Engineer: The target is a polyketide cyclase from Hymenobacteraceae: MPTLEDSILIQAPPEELFWLSQDYTKRLDWDKYLRAAYLKHGIHKAGKGVEAYCESQKGIGMTVRYVSFNPPQQVAMEMTKGPWVFKKFSGSWRFKEVANGQTRVFFRYNFQAKAGAIGHLLMNPFLKWLLMTDIKNRLRYFKEAAEQQ

The starting design is a 90-residue minibinder: SEEEEEEIQELIEELYERYREENPGDEEEENNDETGTPENGYRLSVRRTRGFLRIARRDPSLSPRQRRRLIRVARAVLRFYRRMYRIYVN

Folding the sequences together gives this model.
Amino acid sequence: MPTLEDSILIQAPPEELFWLSQDYTKRLDWDKYLRAAYLKHGIHKAGKGVEAYCESQKGIGMTVRYVSFNPPQQVAMEMTKGPWVFKKFSGSWRFKEVANGQTRVFFRYNFQAKAGAIGHLLMNPFLKWLLMTDIKNRLRYFKEAAEQQ
Amino acid sequence: SEEEEEEIQELIEELYERYREENPGDEEEENNDETGTPENGYRLSVRRTRGFLRIARRDPSLSPRQRRRLIRVARAVLRFYRRMYRIYVN
């Protein structure tokens, strides 16, 4: 199962960054790839078991559920509905303070394509580079938003 | 069914190993540590899937039913790649 991860150094404390990353009322302010982002079922605050919906600018949607929620260090979510090519898809954030007011923010995708492990082998170069570009751009946009504060 | 999905997965694995043996440069290109672009990833993935499709069409050990299922899977993967390419790569 492929794991894709990158990190970026941000000049802000981990508590601030954790809550900015999980605040769906602000998600569209900084995440330029999305046109919709909200917590489902009228829920206003992220937490374990909560579902969220995100939709790309081009209309590709995914529903996820938080499976771990450990502020300010770590959060993970799993896909419950999304593109048919994925059997499993998950994302996670980690925040590691490396100096006073400096945090290394990690973002990770894990996925398994339908048609088993060989689907991963047939799809990996495109999905790998597409998702890595997504991770790098998301982290850069997040850094810009966090450091403008 | 789950038995049918496991069978097709084993067949895909076997045919992909043959693809790898016939296309050693493909793995070398993928293992390049340089950051690629979505376009390069798309090109490589389409080439790989088309190579898999060529092998699946010509493998004499496949039953007609197995061959049709493998071809259907490969075509669905190509359609997904083309859709994602149009959406994320101008």

What does the site look like?

Analyst: It is largely hydrophobic. A mostly helical stretch of the target runs from Ala115 to Thr133 and includes Leu122, Met123, Phe126, Trp129 and Leu130. The target also contributes a loop from Pro83 to Phe86, along with Lys58 and Ile60. The structures and binding effects here are all predictions, so experiments might show something different.

Engineer: Each variant is compared with the best design so far, which we'll call the reference. What comes of giving the starting binder methionine in place of Ile12, tyrosine in place of Leu44 and tyrosine in place of Phe80?

Analyst: Predicted binding is reduced. The mutations lie in the first, third and fourth helices. Neither this variant nor the start can be placed reliably on the target, so contacts cannot explain the loss.

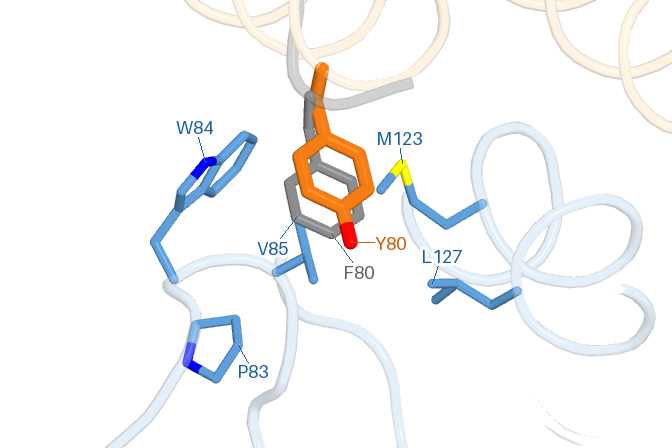
Tyrosine in place of binder Phe80, with the old side chain gray, the new one orange, and target residues including Trp84, Val85 and Met123 blue. Only one of the repeated predictions is pictured each time, with dashes for its possible hydrogen bonds; only those that persist from model to model count as bonds in the text.

Engineer: Back on the start, what about aspartate in place of Glu30, isoleucine in place of Phe80 and phenylalanine in place of Tyr88?

Analyst: That combination is expected to hurt. It shortens an acidic side chain in the second helix and removes a ring and a hydroxyl from the fourth. The binding geometry stays uncertain, and the start remains the reference.

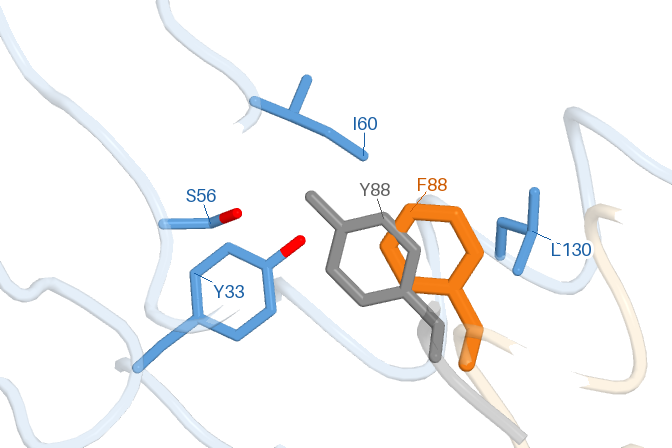
Phenylalanine in place of binder Tyr88, with target Tyr33, Ser56, Ile60 and Leu130.

Engineer: And isoleucine in place of Phe80 by itself?

Analyst: Predicted binding is improved, and this becomes the reference. The binder now has a well-defined position, with its Ile80 against target Trp84 and Met123. A compact, branched side chain probably fits between them more easily than a ring. This also suggests that the previous loss comes from the mutation at binder position 30, the one at 88, or both.

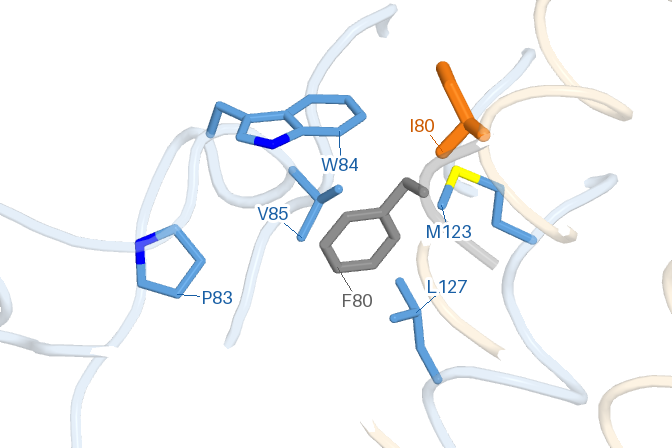
Isoleucine in place of binder Phe80, with target residues including Trp84, Val85 and Met123.

Engineer: How does the binder fare with phenylalanine in place of Thr37?

Analyst: There is a large predicted loss. Binder Thr37 sits in a loop and only grazes target Trp129, yet with phenylalanine the complex no longer has a dependable arrangement. The loop may need a small or polar residue, though that faint contact hardly explains so large an effect.

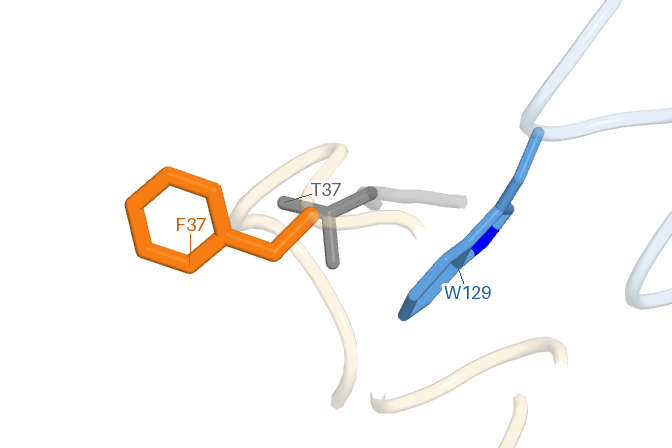
Phenylalanine in place of binder Thr37, with target Trp129.

Engineer: Suppose the binder takes methionine in place of Asn32, leucine in place of Pro38 and tryptophan in place of Tyr42.

Analyst: It is expected to be a much weaker binder. In the reference, loop residue Asn32 brushes target Trp129. In the binder's third helix, Pro38 rests against target Trp129, Leu130 and Thr133, and Tyr42 meets target Phe126. The variant cannot be positioned with confidence. Larger side chains may crowd this patch, but the effects of the three mutations cannot be separated.

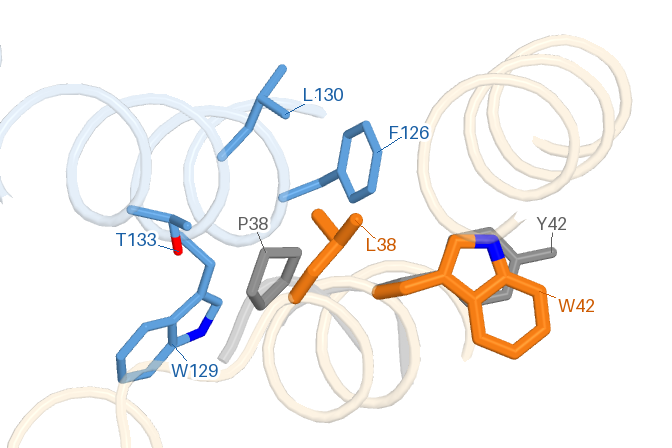
Leucine in place of binder Pro38 and tryptophan in place of binder Tyr42, with target Phe126, Trp129, Leu130 and Thr133.

Engineer: What does isoleucine in place of Tyr88 do?

Analyst: It is predicted to impair binding, so the reference stands. Binder Tyr88, near the end of the fourth helix, lies against target Ile60 and Leu130, whereas the variant's placement is uncertain. Isoleucine is hydrophobic too, but it may be too short to span those residues.

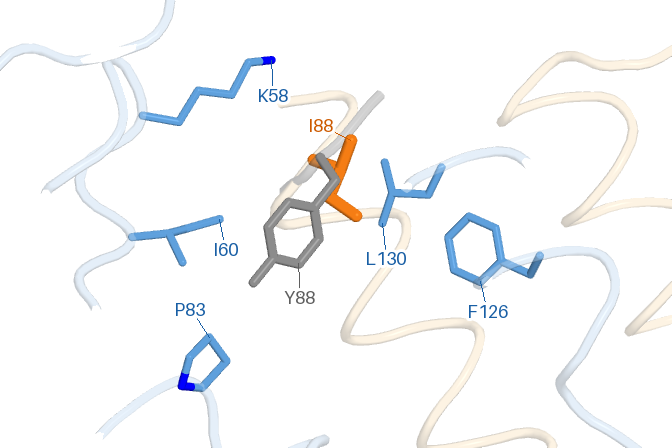
Isoleucine in place of binder Tyr88, with target residues including Lys58, Ile60 and Leu130.

Engineer: In the same helix, what about leucine in place of Tyr81?

Analyst: That gives a predicted gain and is carried forward. Binder Tyr81 touches target Met123 and hydrogen-bonds to the backbone of target Leu122 and Met123. Leucine gives up those bonds but keeps the Met123 contact and adds target Phe126. Elsewhere, binder Ser45 gains a hydrogen bond to the backbone of target Met123 and binder Val77 meets target Leu122, while binder Gln9 loses its packing against target Ala117. The smaller side chain plausibly lets the helices settle together more snugly.

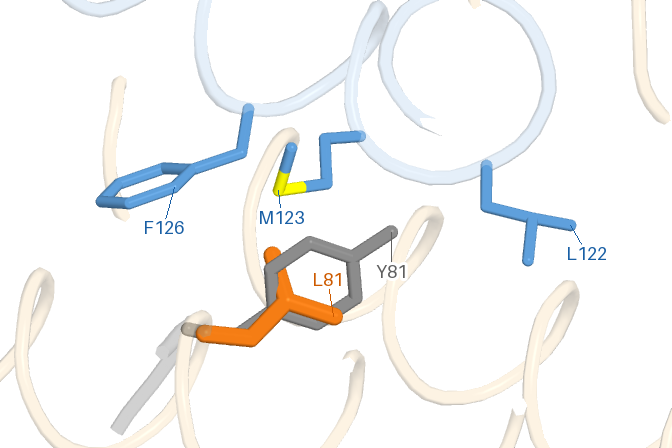
Leucine in place of binder Tyr81, with target Leu122, Met123 and Phe126.

Engineer: What happens with methionine in place of Glu30, in the binder's second helix?

Analyst: The mutation is expected to help, and it joins the reference. Glutamate hydrogen-bonds to target Asn124 and touches target Pro125. Methionine loses that bond and lies along target Asn124, Pro125 and Lys128, while the binder's backbone bond to target Trp129 persists. The broader packing of a flexible, uncharged side chain may outweigh the lost bond.

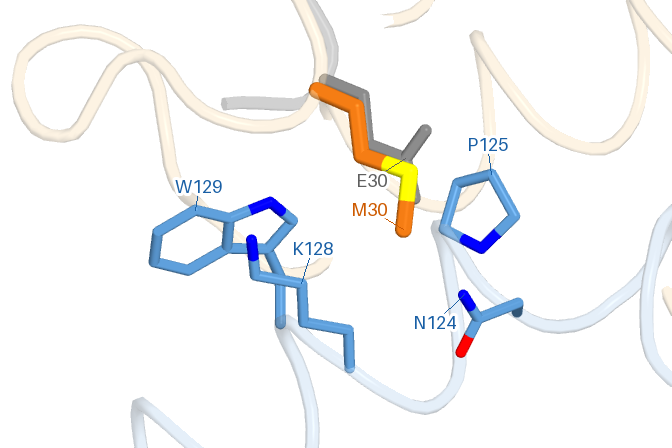
Methionine in place of binder Glu30, with target Asn124, Pro125, Lys128 and Trp129.

Engineer: Now the binder takes leucine in place of Ala74, tryptophan in place of Tyr88 and aspartate in place of Asn90. How does that compare?

Analyst: It is expected to be a stronger binder, and all three mutations are kept. Binder Tyr88 touches target Leu130 and bonds through its backbone to target Lys58. Tryptophan spreads across target Ile60, Pro83, Val85, Phe86 and Leu130. The backbone bond to Lys58 now comes from binder Asp90, where asparagine makes only a glancing contact. Binder Leu74 just reaches target Leu122, while alanine has no consistent partner.

Farther away, binder Gln9 gains hydrogen bonds to the backbone of target Ala115 and Ala117 and packing against target Gly116. Binder Met30 loses target Asn124 and Lys128, and binder Leu44 loses target Pro125. The broad tryptophan ring is a plausible contributor, but no variant isolates it.

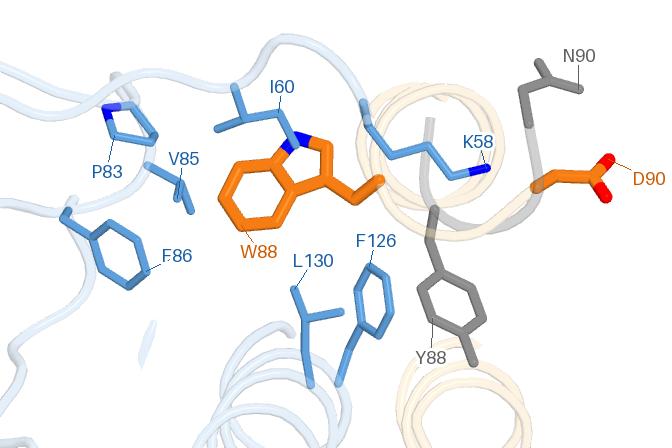
Tryptophan in place of binder Tyr88 and aspartate in place of binder Asn90, with target residues including Lys58, Ile60, Phe86 and Leu130.

Engineer: What if the binder goes back to glutamate in place of Met30?

Analyst: Predicted binding is essentially unchanged, and methionine stays. Both residues touch target Pro125 and make a backbone bond to target Trp129. Glutamate adds a backbone bond to target Lys128, and binder Leu44 regains target Pro125. Methionine's earlier advantage may have faded because its extra packing is already gone in this reference.

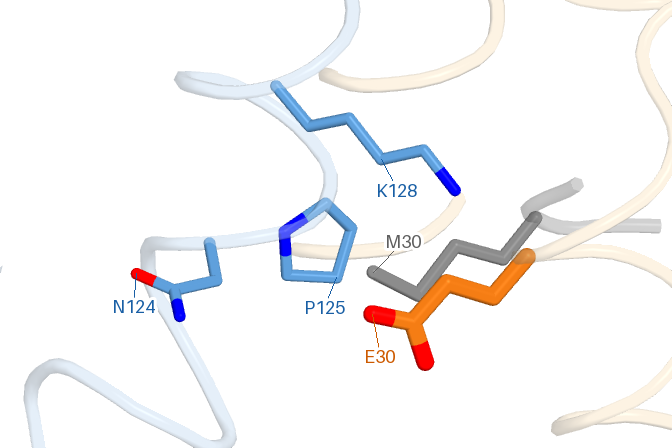
Glutamate in place of binder Met30, with target Asn124, Pro125 and Lys128.

Engineer: And next door, aspartate in place of Asn31?

Analyst: No clear gain or loss is predicted, so the reference keeps asparagine. Binder Asn31 hydrogen-bonds to target Lys128, whereas aspartate finds no lasting contact despite a charge that could attract lysine. Binder Met30 also loses its bond to target Trp129, while binder Leu44 picks up target Pro125. These polar contacts seem either dispensable or easily offset.

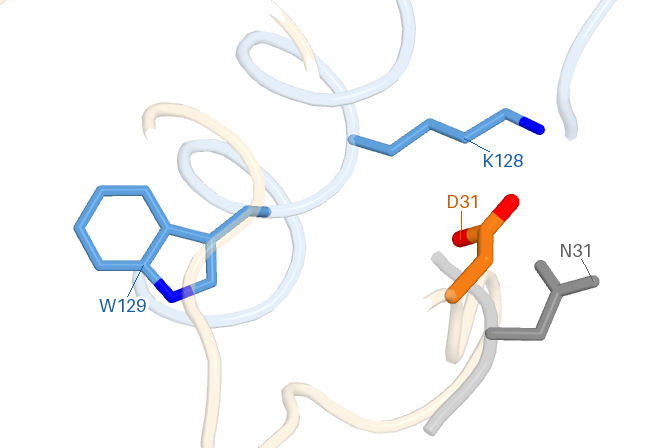
Aspartate in place of binder Asn31, with target Lys128 and Trp129.

Engineer: What about leucine in place of Gly41, in the binder's third helix?

Analyst: Predicted binding is sharply reduced. Binder Gly41 comes close enough to target Phe126 for their backbones to hydrogen-bond, and with leucine no reliable binding geometry emerges. So close an approach probably leaves no room for a bulky side chain.

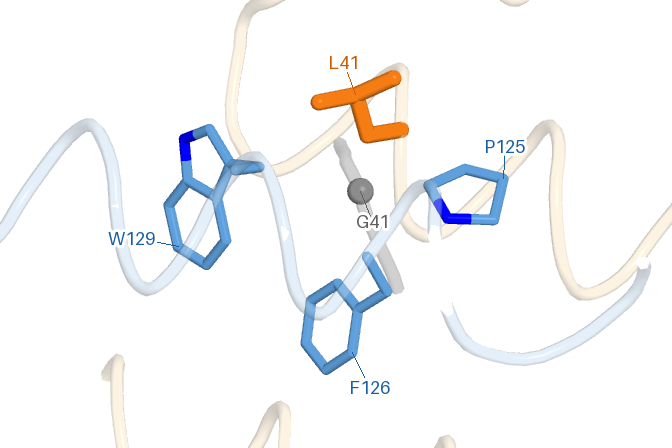
Leucine in place of binder Gly41, with target Pro125, Phe126 and Trp129.

Engineer: In the binder's first helix, how does phenylalanine in place of Gln9 fare?

Analyst: It is expected to hurt a great deal. Phenylalanine touches target Ala115 and Ala117 but cannot reproduce glutamine's hydrogen bonds to their backbone. Binder Trp88 also loses target Ile60, Pro83 and Phe86, which suggests that the whole binder shifts. New contacts from binder Pro38 to target Trp129 and from binder Met84 to target Leu127 apparently fail to compensate.

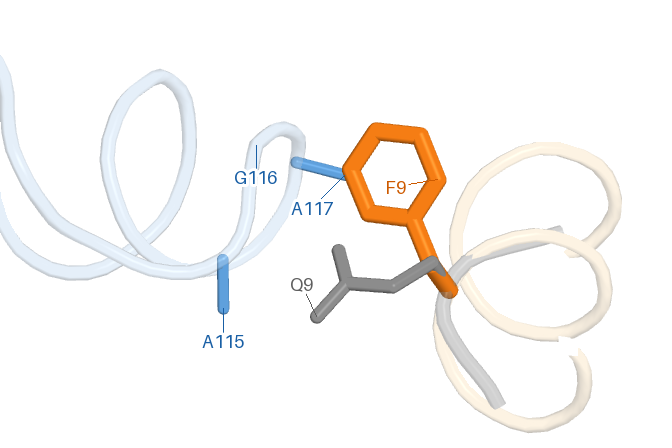
Phenylalanine in place of binder Gln9, with the old binder overlaid on the new pose and target Ala115, Gly116 and Ala117 drawn.

Engineer: What does leucine in place of Pro38 do on its own?

Analyst: The result is a predicted loss. Binder Pro38 nestles against target Leu130 and Thr133, while leucine holds no consistent contact. The bonds from binder Met30 to target Trp129 and from binder Asn31 to target Lys128 also disappear. Proline's rigid ring may both fit this surface and shape the start of the third helix.

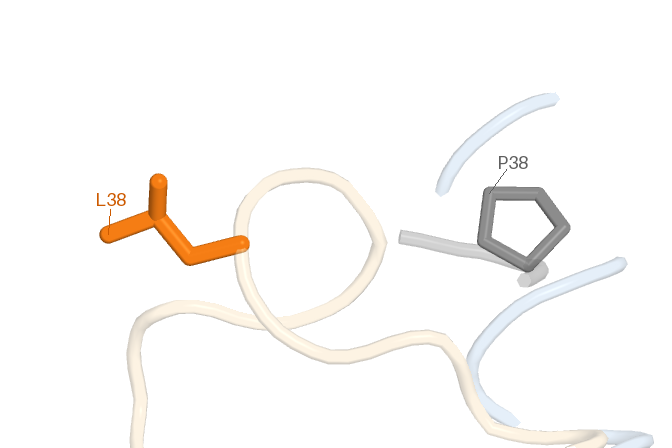
Leucine in place of binder Pro38, with the old binder overlaid on the new pose and no target residue near enough to draw.

Engineer: And serine in place of Asn32?

Analyst: Predicted binding stays about level, and the mutation is not kept. Either residue in this binder loop only skims target Trp129, so exchanging one small polar side chain for another seems to matter little.

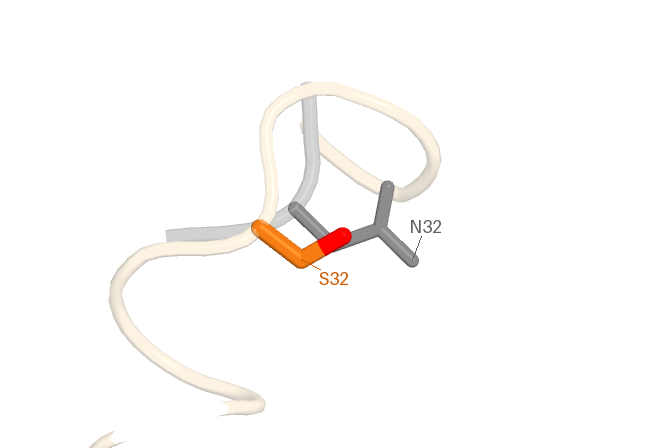
Serine in place of binder Asn32, with no target residue close enough to show.

Engineer: How about tryptophan in place of Ile80?

Analyst: That is predicted to impair binding. In this reference, binder Ile80 contacts target Trp84, and tryptophan extends that to target Val85 and Met123. Binder Trp88 also gains target Leu127. However, binder Leu81 loses target Met123, binder Met84 loses target Val85, and binder Met30 loses its bond to target Trp129. The large ring seems to displace its neighbours, which fits the earlier preference for isoleucine over phenylalanine.

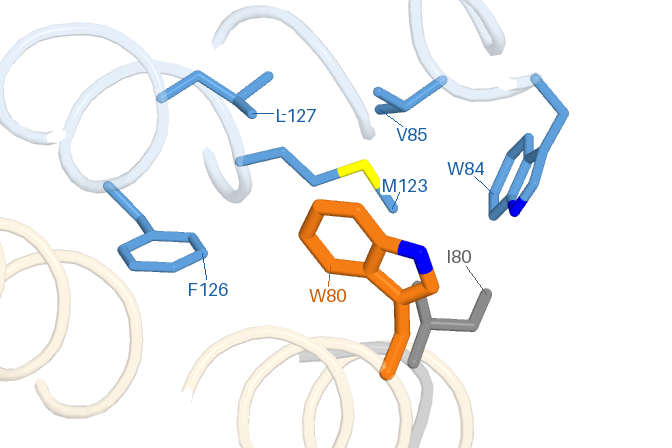
Tryptophan in place of binder Ile80, with target residues including Trp84, Val85 and Met123.

Engineer: Which design comes out best overall?

Analyst: The one with methionine in place of Glu30, leucine in place of Ala74, isoleucine in place of Phe80, leucine in place of Tyr81, tryptophan in place of Tyr88 and aspartate in place of Asn90. Its predicted binding is greatly improved over the start, and its interface is modelled with confidence.

Its sequence is: SEEEEEEIQELIEELYERYREENPGDEEEMNNDETGTPENGYRLSVRRTRGFLRIARRDPSLSPRQRRRLIRVLRAVLRILRRMYRIWVD

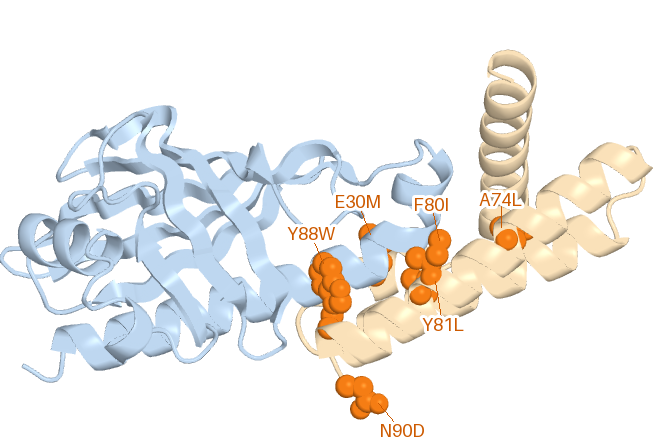
The whole final complex, with the target pale blue, the binder pale orange and the side chains that differ from the start as orange spheres.

Engineer: So what does this target want from a binder?

Analyst: The predictions favor a hydrophobic face with carefully sized side chains. On the binder's fourth helix, that means aliphatic residues at 80 and 81, against target Trp84, Met123 and Phe126, and probably a broad aromatic at 88 to span target Ile60, Phe86 and Leu130. Binder Tyr42, Met84, Tyr85 and Val89 also gather around target Phe126.

They also favor hydrogen bonds to the target's backbone, supplied by binder Gln9, Gly41, Ser45 and Arg48, although no variant tests the last two. Glycine at 41 and proline at 38 appear to let the binder's third helix lie close, while binder positions 30 to 32 tolerate the single polar substitutions examined in the final design.

The predictions argue against aromatic rings at binder positions 9, 37, 80 and 81, leucine at 38 or 41, and isoleucine at 88. Even on this hydrophobic site, added bulk is expected to hurt where it costs backbone hydrogen bonds or pushes neighbouring side chains off the target.